User: The target is acyl-coenzyme A thioesterase THEM4 from bacterium BMS3Abin04.

Target sequence: MKDISNLKPLPEHGSCFVCGTENPKSIGVKWFYNDNDEIFGEVVLTKEQQGPPNYAHGGASAALLDEAMGFAGWVSGYQIVSVNLNINYIKPVPLGMKIRVHGKIVNKDGKKIYAKGEIILENGEVAVEGSSILVEPSGFFDKKVKEFHEAASKKKNQNK

Starting minibinder: MNYYEDWLIFYIRLFALAARDDEAARRRTLRYIRRLRRQMGGSGSAEDLLRFMRRVVDRSGNPELKEAYEEVKKFLREN

Model: All structures and outcomes here are computed predictions, not laboratory measurements.

User: For the first round, explain whether F10L+L14F gains or loses affinity compared with the starting binder.

Model: It is predicted to lose a great deal. Binder F10 lies against target L10, P11, F71 and W74, while binder L14 meets target P11 and Y33. The variant cannot be placed reliably, perhaps because leucine underfills the hydrophobic patch around position 10. The starting binder remains the parent sequence.

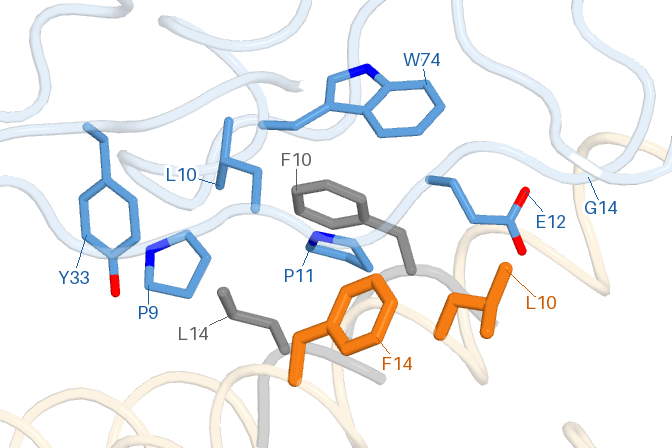
F10L+L14F overlaid on the earlier pose near target P11, Y33 and W74, with old side chains gray, new ones orange and target residues blue. Each close-up shows one of several predicted models, with close polar atoms joined by dashes; the discussion ignores those that don't recur across predictions.

User: Does Y3I+W7I+F10W reduce how well the binder holds on?

Model: No, the predicted hold becomes firmer, and this is now the parent sequence. Binder W10 keeps phenylalanine's contacts, adds target H13 and V75, and hydrogen-bonds to the P11 backbone. Binder I3 retains its partners, while I7 keeps target W74 and Q79 but gives up I80 and P137. The larger ring and NH donor at position 10 plausibly help, though no mutation is isolated.

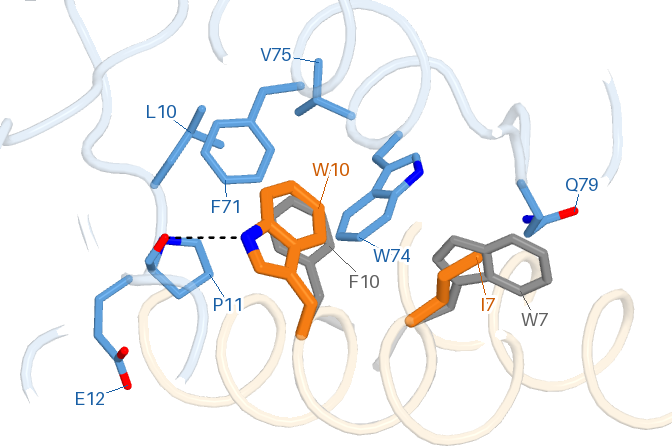
F10W and W7I among target P11, F71, W74, V75 and Q79.

User: Would I7F+N62D be a step backward?

Model: No, a predicted step forward, and both mutations join the parent sequence. Binder F7 regains target P137 while keeping W74 and Q79, suggesting that a ring spans this surface better than isoleucine. N62D removes a hydrogen bond to target E22, leaving no lasting contact. Either mutation could contribute.

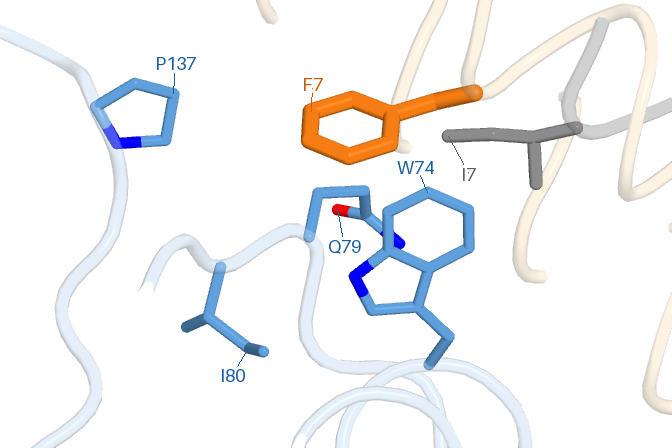
I7F beside target W74, Q79, I80 and P137.

User: Does F7N+R13F+L17R gain or lose affinity?

Model: Predicted affinity falls sharply. In the parent sequence, F7 covers target W74, Q79 and P137, while binder R13 and L17 rest on the target loop around P11. No dependable pose emerges. Polar side chains at positions 7 and 17 may suit these largely nonpolar surfaces poorly.

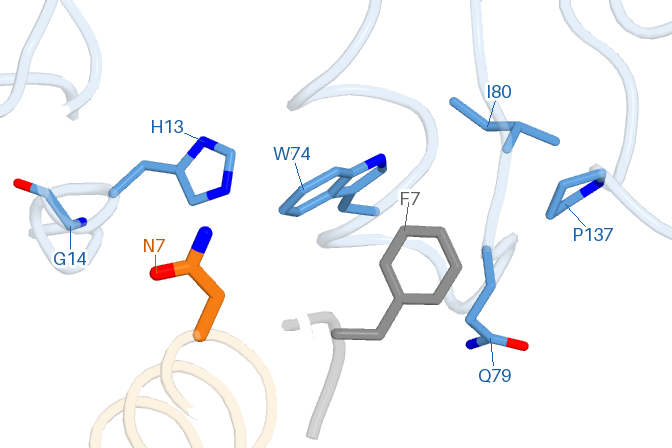
F7N overlaid on the earlier pose near target W74, Q79 and P137.

User: Does R13E+L14K loosen the binder's hold?

Model: Yes, the modelled hold is greatly reduced. Binder R13 and L14 both touch target P11, and the variant has no trustworthy placement. Glutamate might be repelled by nearby target E12, while lysine would bring a charge against the proline ring.

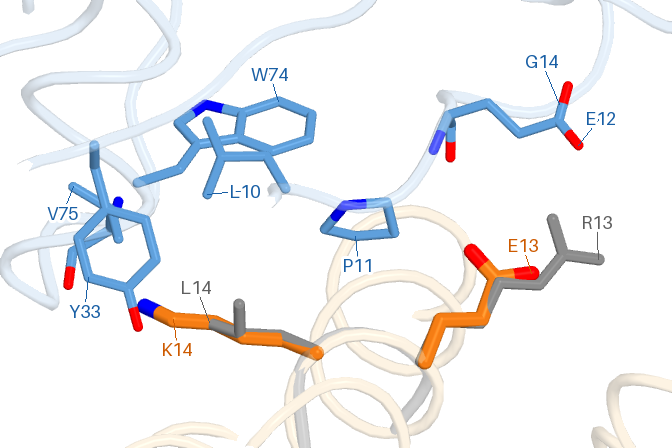
R13E+L14K overlaid on the earlier pose near target P11, E12 and Y33.

User: Would D6K+R28K+R35K set the binder back?

Model: Yes, predicted binding worsens severely. Binder D6 hydrogen-bonds to target H13, binder R28 pairs with target D37, and the two arginines bond to the target backbone at V75 and G77. The variant's pose is uncertain. Lysine reverses aspartate's charge and may not reproduce arginine's hydrogen-bonding geometry.

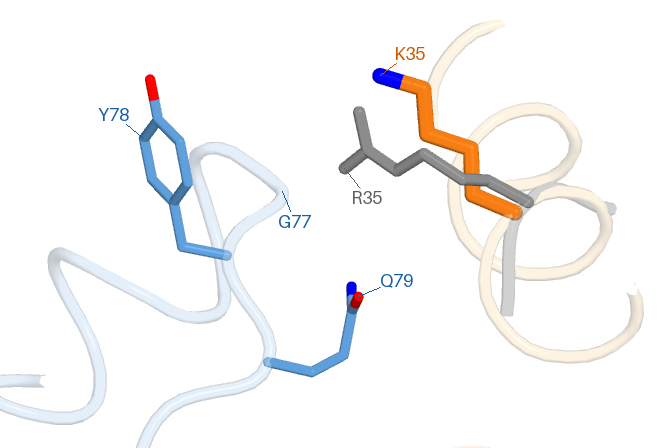
R35K overlaid on the earlier pose near target G77, Y78 and Q79.

User: Explain whether E5L+L17E+E64I gains or loses affinity.

Model: It is expected to lose heavily. Binder E5 and E64 have no lasting target contacts, whereas L17 covers target P9, L10 and P11. A carboxylate against that nonpolar stretch is the likeliest problem, but there is no reliable pose to confirm it.

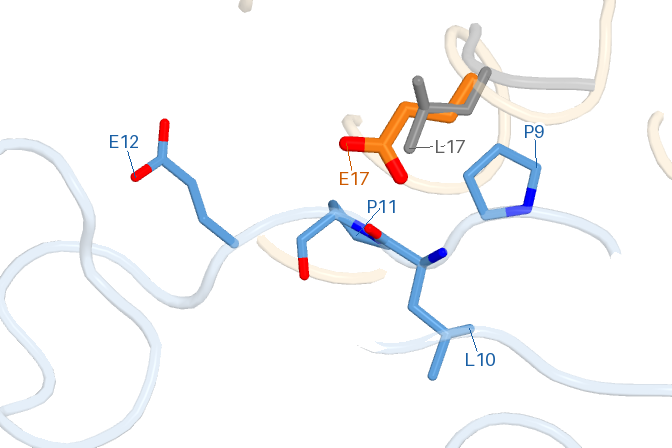
L17E overlaid on the earlier pose near target P9, L10, P11 and E12.

User: Does E5L+L14Y weaken the hold?

Model: Yes, the predicted hold is much weaker. Binder Y14 reaches beyond target P11 to L10 and Y33, hydrogen-bonding to the latter, and position 5 stays uninvolved. However, binder R28 loses its bonds to target D37 and V75, and binder Y32 its bond to target S76. The bigger ring may unsettle the binder's second helix.

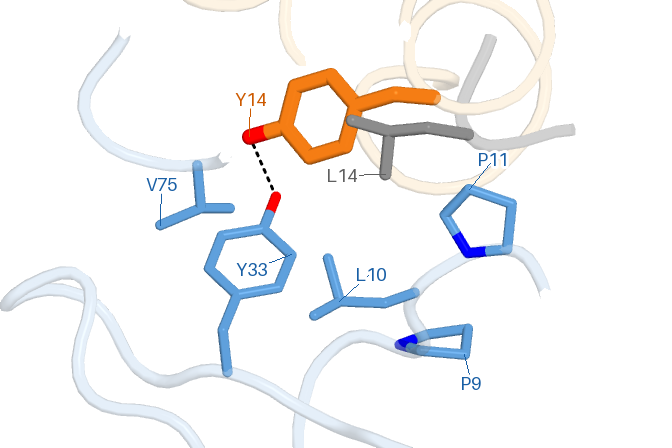
L14Y beside target L10, P11 and Y33.

User: Would F7S+D22W be a step backward?

Model: Yes, a large one in the predictions. Binder S7 still touches target W74 and hydrogen-bonds to Q79, but misses P137. D22W removes the binder loop's salt bridge to target K8 without replacing it. The pose shifts, and new contacts with target F140 apparently fail to compensate.

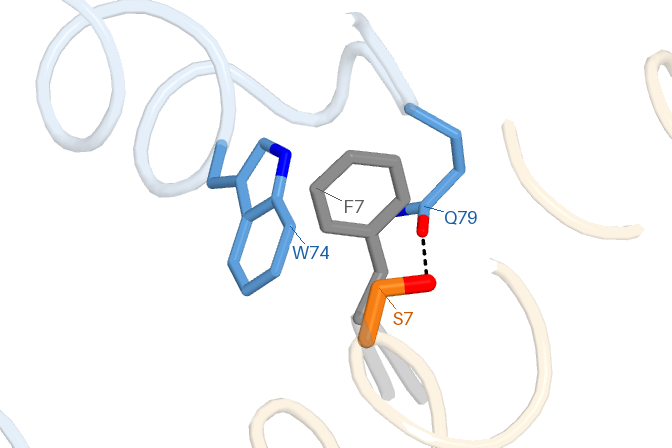
F7S near target W74 and Q79, with the old binder overlaid on the new pose.

User: Does affinity rise or fall with D6Y+R28E?

Model: Computed affinity falls steeply. The mutations replace the binder's partners for target H13 and D37, and no convincing complex forms. Glutamate at position 28 would probably repel target D37, and it cannot donate arginine's hydrogen bond to the target V75 backbone.

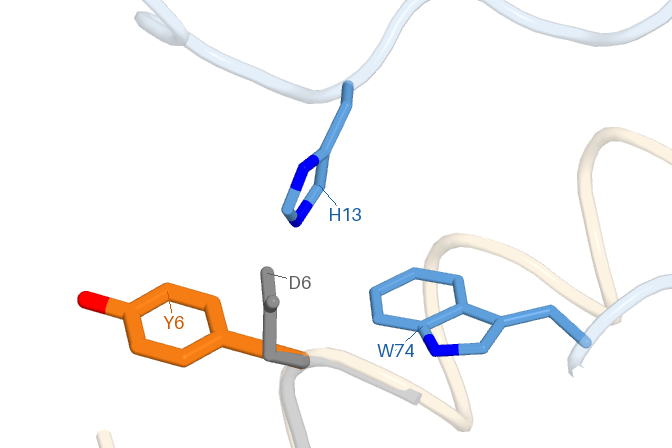
D6Y overlaid on the earlier pose near target H13 and W74.

User: Does F7I+L14K+A25V reduce the binder's grip?

Model: Yes, the predicted grip is far weaker. In the parent sequence, F7 reaches target P137, L14 meets target P11, and A25 grazes target K8. The new contacts are unresolved. An earlier parent sequence tolerates I7, while both L14K variants fare badly, so suspicion leans toward the lysine.

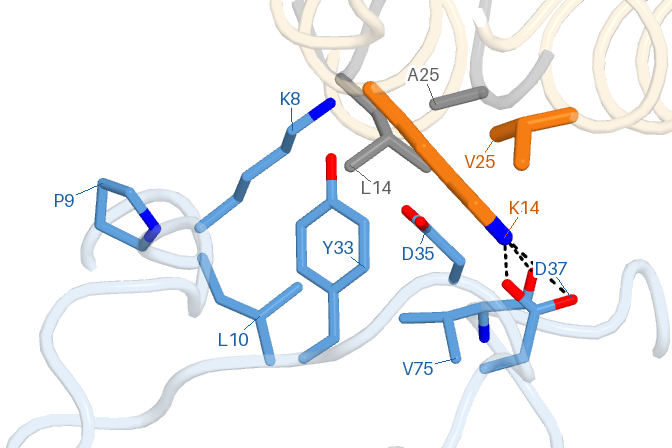
L14K and A25V near target K8, L10, Y33 and D37.

User: Would F7V+L14F be a setback?

Model: Yes, modelled binding is much worse. Binder V7 loses target P137, while binder F14 adds target L10, Y33 and V75 to its P11 contact. Binder Y32 loses its bond to target S76, although new polar contacts form with target Q79 and E136. Extra contacts need not mean a better fit.

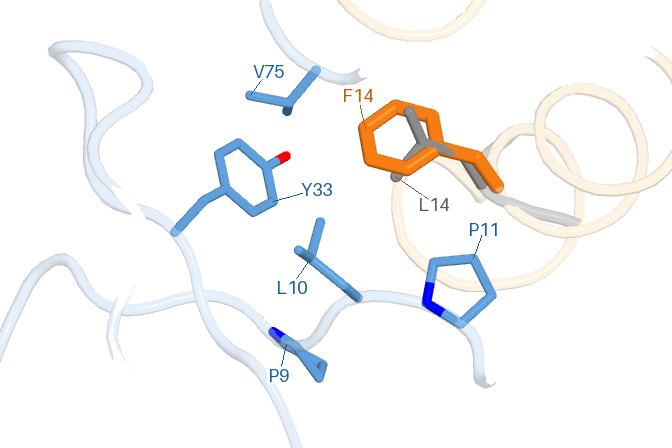
L14F among target L10, P11, Y33 and V75.

User: Explain whether F7Y+L14N gains or loses affinity against the parent sequence.

Model: It suffers a large predicted loss. Binder F7 and L14 present nonpolar surfaces to target W74 and P11 respectively. Both replacements add polar groups that may be costly to bury, though the variant's placement is too uncertain to tell.

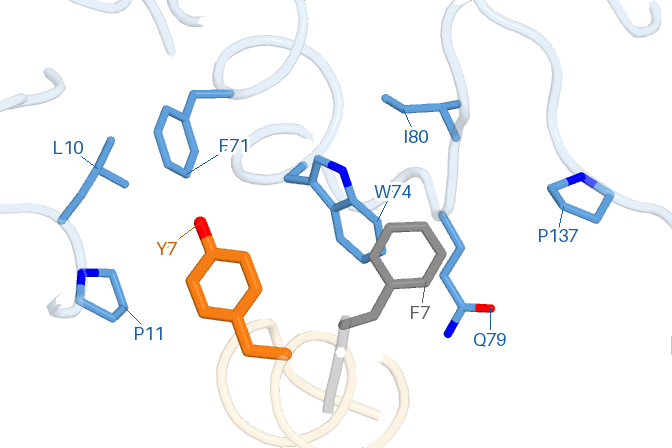
F7Y near target W74, Q79, I80 and P137.

User: Does Y4H+L17W make the binder hold less well?

Model: Yes, far less well by prediction. Binder Y4 touches target P137 and hydrogen-bonds to D142, while binder L17 lies along target P9 to P11. Neither replacement keeps a stable contact. Histidine may be too short and tryptophan too awkward, loosening both ends of the first helix's footprint.

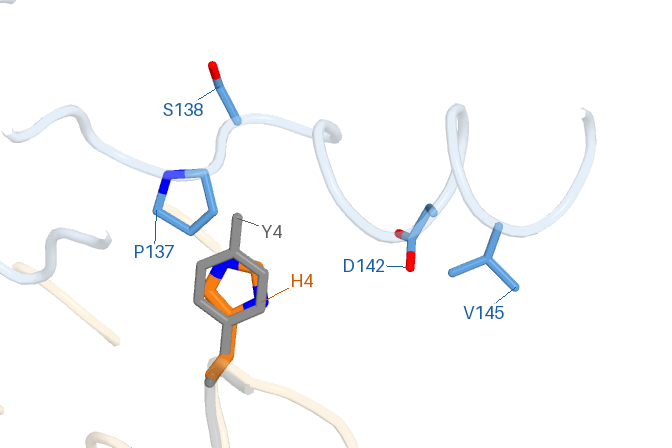
Y4H near target P137, S138 and D142.

User: Would Y4F+Y32H move the binder backward?

Model: Yes, predicted binding drops substantially. Without the hydroxyl, binder F4 only brushes target D142. Binder H32 still touches target G77, but bonds to the backbone of V75 instead of S76. One or both tyrosine hydroxyls may matter more than the links binder R35 gains to target Q79 and E136.

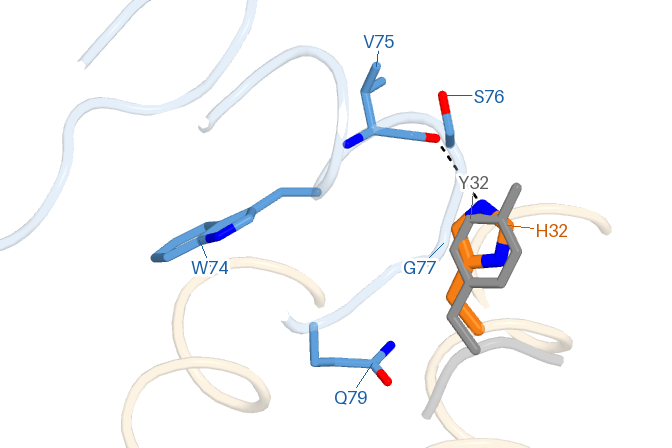
Y32H beside target V75, S76 and G77.

User: Does W10F+Y32M gain or lose affinity?

Model: It loses much of its predicted affinity. Binder F10 gives up target H13, V75 and the P11 backbone bond. Binder M32 keeps target G77 but loses S76. Each mutation removes a hydrogen-bond donor aimed at the target backbone, which plausibly explains the decline.

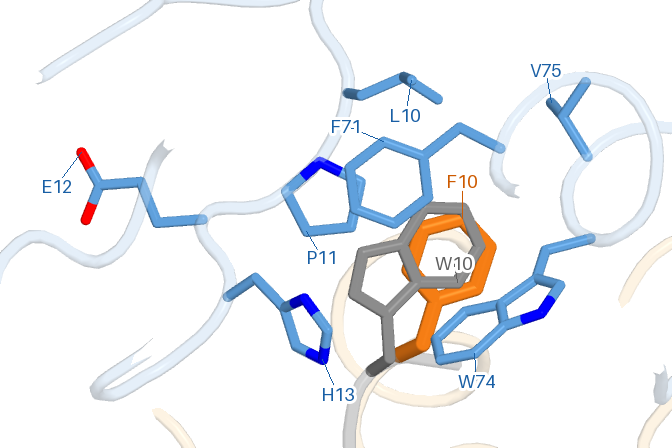
W10F among target P11, H13, F71, W74 and V75.

User: Does F7H+Y11M+R28K reduce the hold?

Model: Yes, the computed hold is reduced, though less drastically than in the previous round. Binder Y11 lies against target W74 and Q79 and hydrogen-bonds to both, whereas M11 only skims the surface. Binder H7 takes over similar bonds and K28 keeps the salt bridge to target D37, which may cushion the loss.

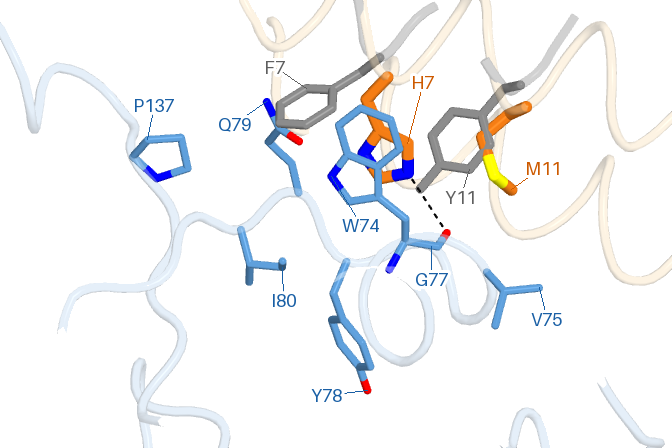
F7H and Y11M beside target W74, G77, Y78 and Q79.

User: Would L14Y+A25I be a step backward?

Model: Yes, binding is predicted to worsen greatly. Binder Y14 again bonds to target Y33, and binder I25 makes fuller contact with target K8. Yet binder I3 loses target F141, binder W10 loses target V75, and binder Y32 loses its bond to target S76. That bond disappears in every reliably placed variant with an aromatic residue at 14, suggesting that bulk there disturbs the fit.

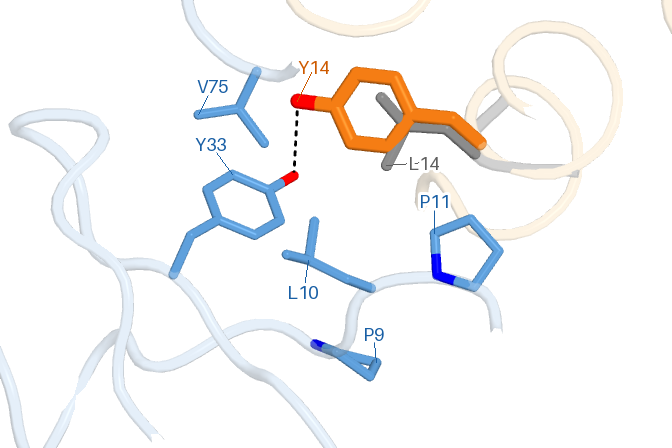
L14Y near target L10, P11, Y33 and V75.

User: Explain whether E5Q+A25Y+Y32M gains or loses affinity.

Model: The prediction is a large loss. Binder Q5 stays uninvolved, and Y25 newly touches target Y33 and hydrogen-bonds to D37. Binder M32 again lacks tyrosine's contact with target S76. That may outweigh the gains, although the bulk at position 25 could carry its own cost.

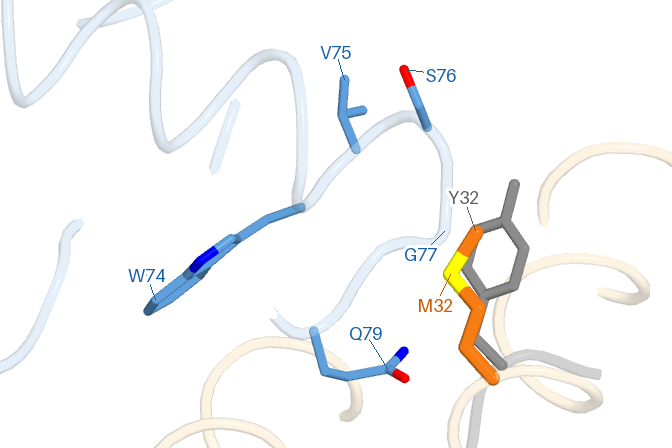
Y32M beside target V75, S76 and G77.

User: Which design comes out best overall?

Model: The parent sequence from the third round, carrying Y3I+W7F+F10W+N62D relative to the start. It is predicted to bind better than the starting design, with a confidently modelled interface.

Final sequence: MNIYEDFLIWYIRLFALAARDDEAARRRTLRYIRRLRRQMGGSGSAEDLLRFMRRVVDRSGDPELKEAYEEVKKFLREN

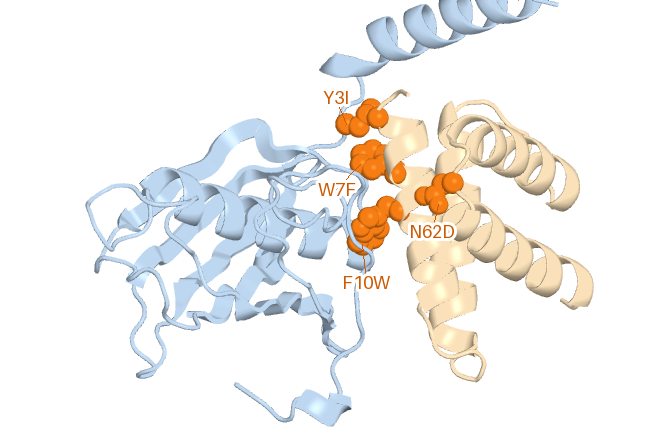
The whole final complex, with the target pale blue, the binder pale orange and side chains that differ from the start as orange spheres.

User: What does this target want from a binder?

Model: The predictions favor an aromatic cluster on the binder's first helix, gathered around target W74. Binder F7 reaches target P137, binder W10 covers the hydrophobic patch and bonds to the target P11 backbone, and binder Y11 bonds to target W74 and Q79. Leucines at 14 and 17 suit the target's proline-containing loop, while binder I3 and Y4 cover the region around target P137.

They also favor specific polar partners: binder D6 for target H13, binder D22 for target K8, and binder R28 for target D37. On the binder's second helix, R28, Y32 and R35 supply long hydrogen-bond donors for the target backbone from V75 to G77.

The predictions argue against small side chains at 7, polar or aromatic ones at 14, charge or great bulk at 17, an acid at 28, and replacing the tyrosines at 4, 11 and 32. Because every round combines mutations, these preferences remain inferences, but keeping the established contacts generally looks more valuable than adding new ones at their expense.